# Nanobody designs against an RsaL-like helix-turn-helix protein

The target, an RsaL-like HTH domain-containing protein from Betaproteobacteria: MGQAQQITQQDALAPDVLRTFRKKQRESQSRFWSRFGVTQSRGSRFEMGTEMPPTVAILIKLYFAGVITDRDLGGIHWQVIQGD

The starting nanobody (VHH): EVQLVESGGGLVQPGGSLTLSCAASGFTFMTYYMAWYRQAPGKKRELVAGISLVGTTTYMDSVKGRFTISRDNAKNSVYLQMNSLRAEDTAVYYCARREPGQPVREESFDSWGQGTLVTVSS

The two are predicted to dock like this:
Amino acid sequence: MGQAQQITQQDALAPDVLRTFRKKQRESQSRFWSRFGVTQSRGSRFEMGTEMPPTVAILIKLYFAGVITDRDLGGIHWQVIQGD
Amino acid sequence: EVQLVESGGGLVQPGGSLTLSCAASGFTFMTYYMAWYRQAPGKKRELVAGISLVGTTTYMDSVKGRFTISRDNAKNSVYLQMNSLRAEDTAVYYCARREPGQPVREESFDSWGQGTLVTVSS
Repeated sequence: MGQAQQITQQDALAPDVLRTFRKKQRESQSRFWSRFGVTQSRGSRFEMGTEMPPTVAILIKLYFAGVITDRDLGGIHWQVIQGD
Repeated sequence: EVQLVESGGGLVQPGGSLTLSCAASGFTFMTYYMAWYRQAPGKKRELVAGISLVGTTTYMDSVKGRFTISRDNAKNSVYLQMNSLRAEDTAVYYCARREPGQPVREESFDSWGQGTLVTVSS
């Protein structure tokens, strides 16, 4: 029997968790999502249930786990590229 | 008022199992990082397991594969399933919360429960 890699169960990226957190912090979509290099319009769609790219999902997981912090992200200027 | 109330501790034989529960109130539970710490007599308090608000888990090395942390946002509760218990797991177990975006260290946890005693003894 092959050994499967232990994978953390994940359905906790539900849009309501992220939106609730953002509103608790009294942050605009632009301010919250720019942390992850995401435009306001893309962030709004993610909050409505659009599937996130893996790179964005990874950043969110690292941030909320405390691996990367607001201090780590402070002063970082993200160059946001419009998607298709 | 923020409250974290642990339960489920007790006396168990080596190899046994326990489930710890932490009931939270007075804050928006679903937006917090939650963790279990433990402290044995005469030892430093240490992180056992943590779970982020997006469900990512972490464990200290000595409990990996034996302990499972989980959360239920509808019940404002976090759990620690402890299997294959050993004498060295004997400690008071504490539930704690941390805001996201803070460093992963004990000082970043701003509220703590009173603790629940787990004794593993033959």

The site was mostly helical. The binder's CDR1 lay against target Val17, Thr20, Phe21 and Lys24, while CDR2 covered a largely hydrophobic surface around target Leu13, Phe21 and Phe64. CDR3 met the same phenylalanines and reached target Gly66 to Asp70.

Residues are numbered sequentially along each chain, without an antibody numbering scheme, and all mutations were in the binder. The structures and binding effects, however believable, were computed and not measured.

## 1. Thr56Ile

Thr56 in CDR2 grazed target Lys61 and Ala65. Isoleucine was predicted to weaken binding relative to the starting design. The complex could not be modelled reliably, so any penalty from extra bulk or the missing hydroxyl remained conjecture.

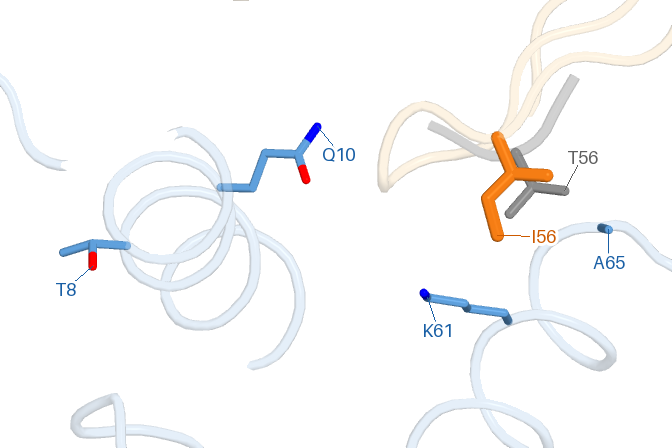
Thr56Ile near target Lys61 and Ala65, with the old side chain gray, the new one orange and target residues blue. Only one of the repeated predictions is pictured each time, with dashes for its possible hydrogen bonds; some don't hold up in repeat predictions, and the text doesn't count them.

## 2. Pro100Phe

Pro100 in CDR3 rested against target Phe21 and Phe64. With phenylalanine, computed binding went down sharply, and no dependable placement emerged. Proline's compact ring probably both fitted this aromatic surface and held the loop in shape.

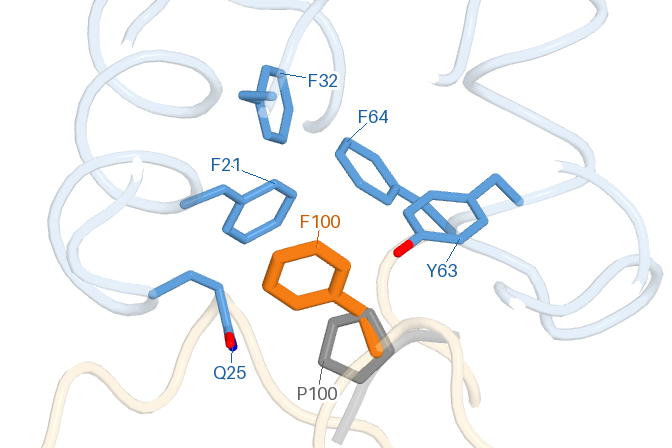
Pro100Phe beside target Phe21, Tyr63 and Phe64.

## 3. Gly101Tyr

Gly101 in CDR3 formed a backbone-to-backbone hydrogen bond with target Asp70. Tyrosine left computed binding about level and was not kept. Its contacts with target Phe21 and Tyr63, and a new salt bridge from binder Glu99 to target Lys24, may have offset the loss of that bond.

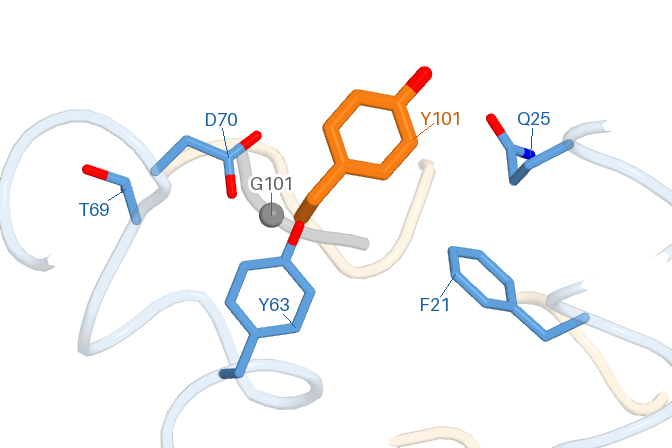
Gly101Tyr with target Phe21, Tyr63 and Asp70.

## 4. Gly55Leu

Gly55 in CDR2 had no lasting contact with the target. Leucine was predicted to boost binding, and this became the best design so far. The contacts did not explain the gain, since leucine made no stable ones either. Replacing a flexible glycine may have steadied the loop.

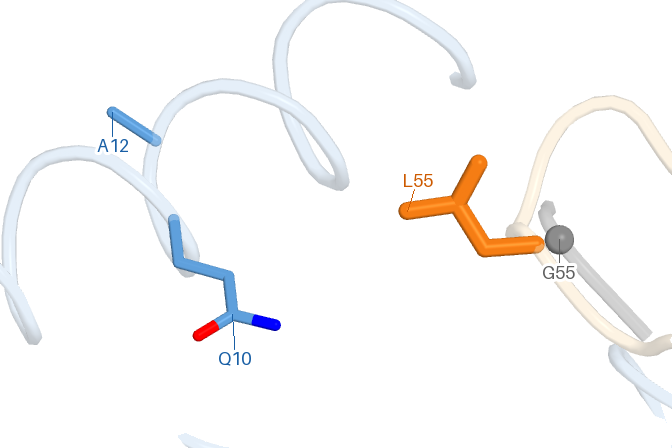
Gly55Leu with target Gln10 and Ala12.

## 5. Pro103Ala

Pro103 in CDR3 leaned on target Thr69. Computed binding went up with alanine, which was carried forward alongside Leu55.

Ala103 only brushed target Gly66 and Thr69, while binder Thr56 settled against target Ala65. Binder Tyr32 lost its packing and hydrogen bond with target Lys24, and binder Arg98 lost its bond to the target Ala65 backbone. Removing proline's constraint perhaps allowed a better overall fit despite these losses.

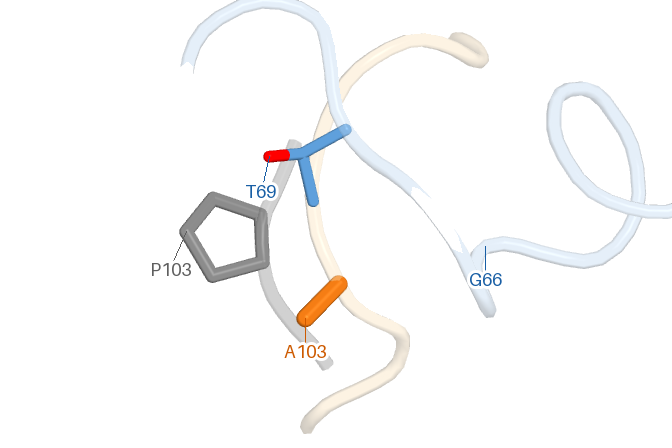
Pro103Ala beside target Gly66 and Thr69.

## 6. Gln102His

Gln102 in CDR3 made glancing contact with target Gly66 and Thr69. Histidine was predicted to be harmless but offered no gain, and was not kept. It skimmed the same residues, suggesting that neither side chain contributed much.

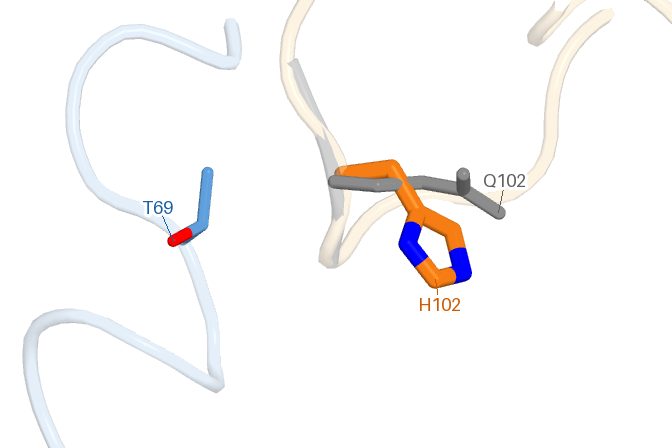
Gln102His near target Thr69.

## 7. Ser52Asp

Ser52 in CDR2 sat against target Phe64. The aspartate design was far less likely to bind, by the model. Asp52 touched target Phe64 and Ala65 and hydrogen-bonded to the latter's backbone. However, the binder shifted, parting its Val54 from target Lys61 and its Thr56 from Ala65. Drawing a carboxylate out of water onto a nonpolar surface probably cost more than the bond returned.

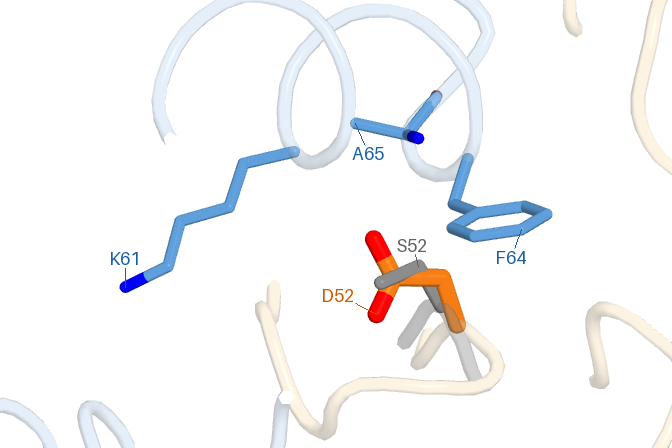
Ser52Asp with target Lys61, Phe64 and Ala65.

## 8. Val54Trp

Val54 in CDR2 contacted target Lys61 and Phe64. Tryptophan was predicted to diminish binding greatly. It kept those neighbours and reached target Gln10, Ala14, Leu18 and Ile60. Binder Ser52 also met target Ala65, and binder Glu99 paired with target Lys24. Yet binder Leu53 came off target Phe21, suggesting that the large ring disrupted the central packing.

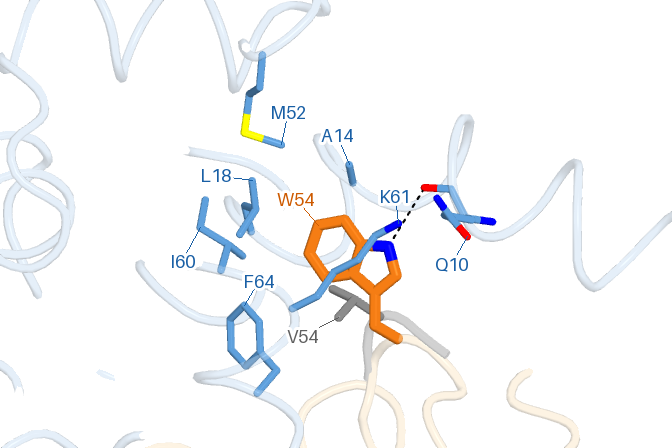
Val54Trp among target Gln10, Ala14, Leu18, Ile60, Lys61 and Phe64.

## 9. Arg98Met

Arg98 in CDR3 by now touched target Phe64 and Gly66 only lightly. Methionine was predicted to strengthen binding and joined Leu55 and Ala103 in the best design so far. It made no persistent target contact, so the benefit may have come from removing a poorly paired charge near a hydrophobic surface.

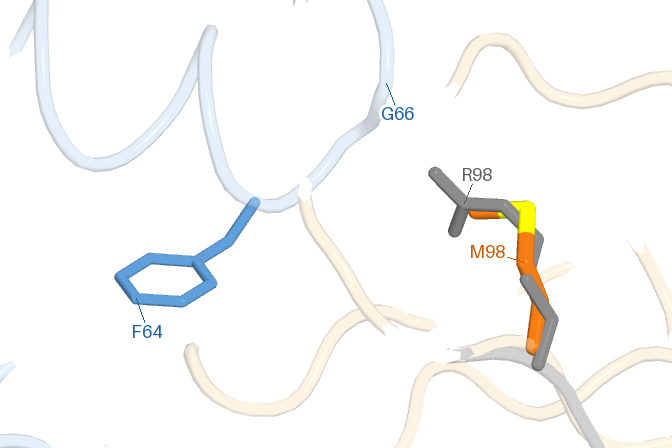
Arg98Met near target Phe64 and Gly66.

## 10. Met30Val

Met30 in CDR1 lay across target Val17 and Thr20. Computed binding was essentially unchanged with valine, so methionine stayed. Val30 reached only Val17, which suggested that a smaller aliphatic contact was enough here.

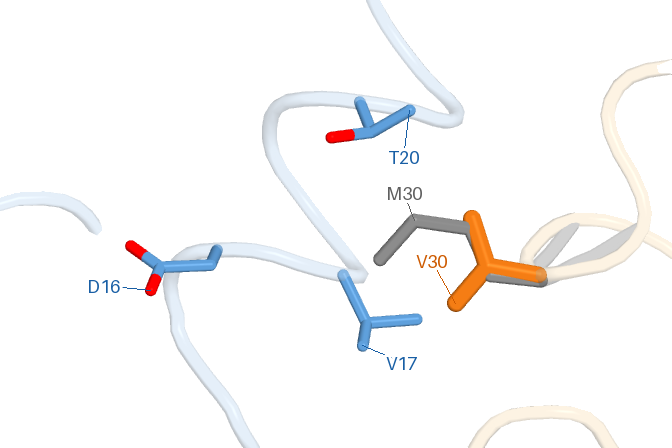
Met30Val beside target Asp16, Val17 and Thr20.

## 11. Gly101Ala

Gly101 still held its backbone hydrogen bond to target Asp70. Alanine was predicted to be very harmful, and the binder's position became uncertain. The loop may have needed a backbone shape most accessible to glycine, although tyrosine, with contacts of its own, had been tolerated in the starting design.

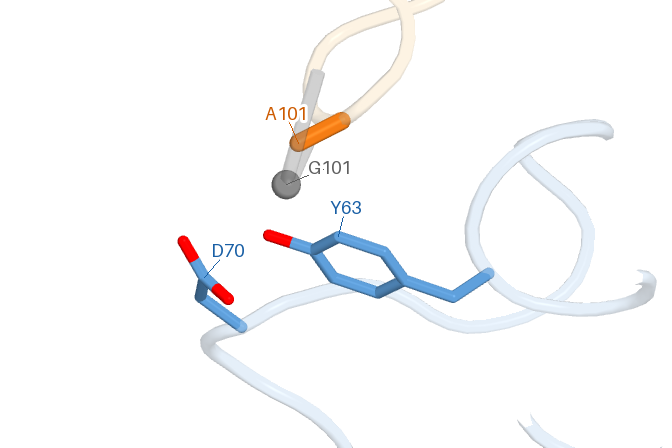
Gly101Ala with target Tyr63 and Asp70.

## 12. Thr56Ala

In the best design so far, Thr56 rested on target Ala65. Computed binding went down with alanine, which kept no steady hold on the target. Together with the isoleucine result, this suggested that threonine's size and polarity suited the position.

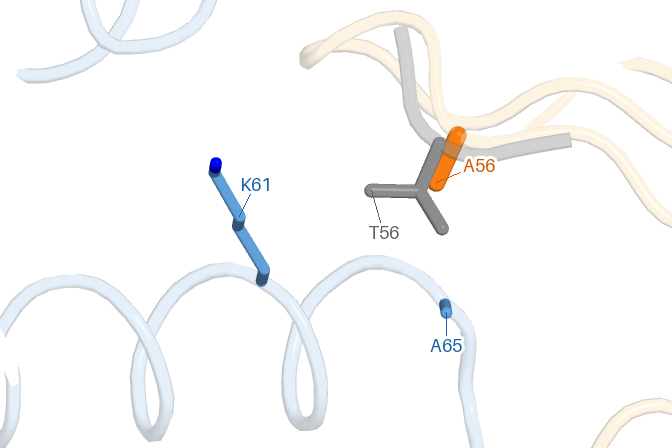
Thr56Ala near target Lys61 and Ala65.

## 13. Val54Tyr

Val54 nestled among target Leu13, Lys61 and Phe64. Tyrosine made the design less likely to bind, by the model. It touched target Ala14, Leu18, Ile60 and Phe64, with hydrogen bonds to Gln10 and the Ala14 backbone. Binder Ser52 lost target Phe64, and binder Leu53 again lost target Phe21. Like tryptophan, this ring seemed to gain contacts at its neighbours' expense.

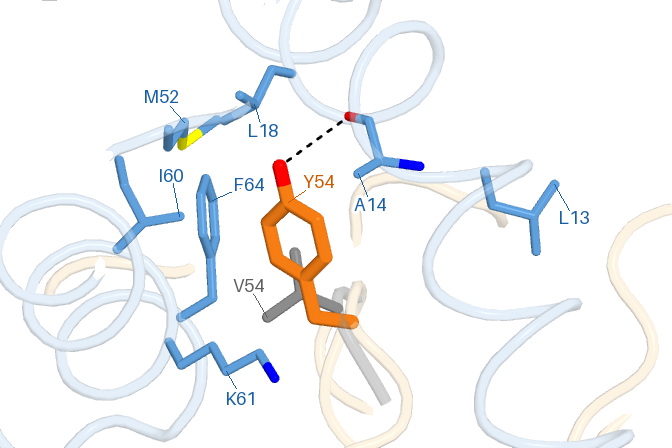
Val54Tyr among target Leu13, Ala14, Leu18, Ile60 and Phe64.

## 14. Met30Phe

Met30 spanned target Val17 and Thr20 along a helix. Phenylalanine was predicted to weaken binding severely. It kept both partners and binder Tyr32 regained target Lys24, but binder Leu53 separated from target Phe21. Since valine was tolerated, the rigid ring's bulk was the likely problem.

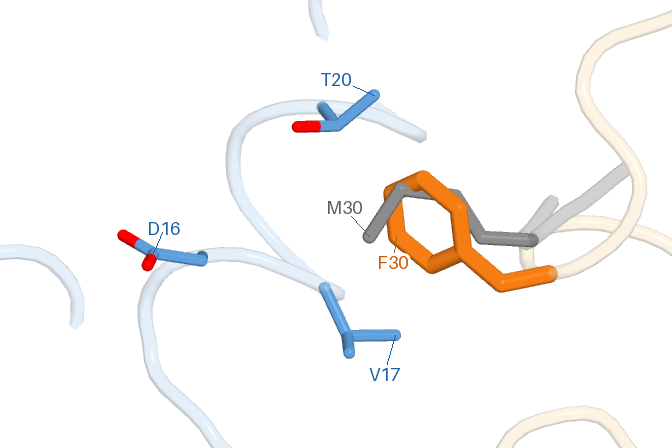
Met30Phe beside target Asp16, Val17 and Thr20.

## 15. Thr31His

Thr31 in CDR1 fitted against target Thr20, Phe21 and Lys24, hydrogen-bonding to the lysine. Histidine was predicted to diminish binding. It retained those neighbours but bonded instead to Thr20 and the Phe21 backbone, while binder Met30 lost target Thr20. The new bonds apparently did not make up for threonine's compact fit and link to Lys24.

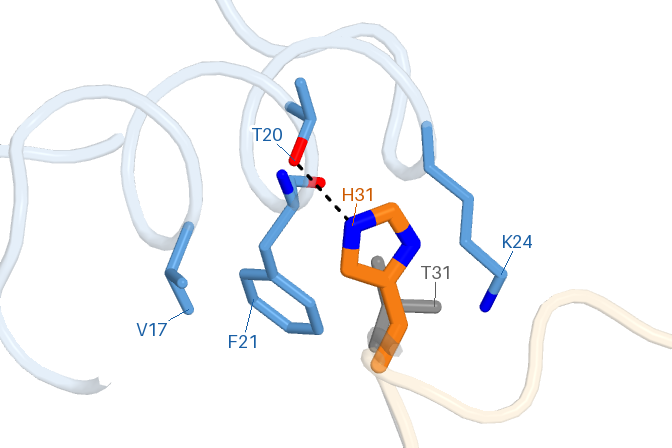
Thr31His with target Thr20, Phe21 and Lys24.

## 16. Gly101Leu

Gly101 tied the CDR3 backbone to that of target Asp70. With leucine, computed binding fell steeply. Leu101 met target Phe21, Tyr63 and Phe64, and binder Glu99 formed a salt bridge with target Lys24, but the Asp70 bond disappeared and the binder moved. Branched leucine may have fitted less easily than tyrosine's flat ring, though the two were tried in different backgrounds.

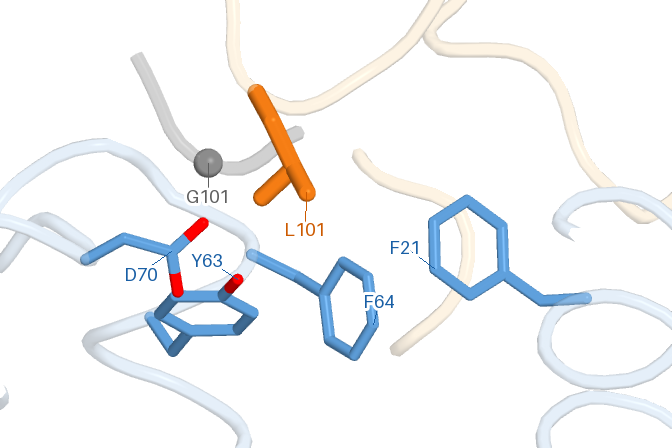
Gly101Leu with target Phe21, Tyr63, Phe64 and Asp70.

## The best design and what the target favored

The best design overall carried Gly55Leu + Pro103Ala + Arg98Met: EVQLVESGGGLVQPGGSLTLSCAASGFTFMTYYMAWYRQAPGKKRELVAGISLVLTTTYMDSVKGRFTISRDNAKNSVYLQMNSLRAEDTAVYYCARMEPGQAVREESFDSWGQGTLVTVSS

It was predicted to bind far better than the starting design, with a confidently modelled interface. None of the new side chains made steady target contact, so their benefits were probably indirect.

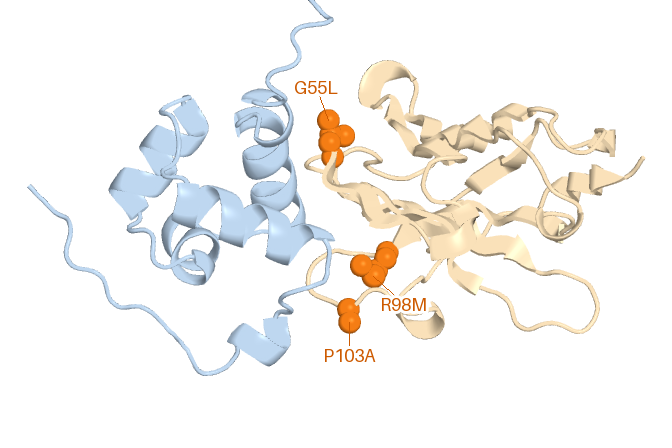
The whole final complex, with the target pale blue, the binder pale orange and side chains that differ from the start as orange spheres.

The predictions favored compact, mostly nonpolar side chains around target Phe21 and Phe64. Binder Leu53, which was never mutated, and Pro100 touched both rings, supported by a small, uncharged Ser52 and a modestly sized Val54. Around this core, the preferred residues were methionine or valine at binder position 30, Thr31 bonded to target Lys24, Thr56 against target Ala65, and Gly101 bonded to the target Asp70 backbone. Just outside it, they were Leu55, Met98 and Ala103.

By the model, the binder substitutions to avoid were aromatic rings at 30, 54 and 100, histidine at 31, aspartate at 52, isoleucine or alanine at 56, and alanine or leucine at 101. Preserving the fit over the target's Phe21 and Phe64 appeared to matter more than adding contacts.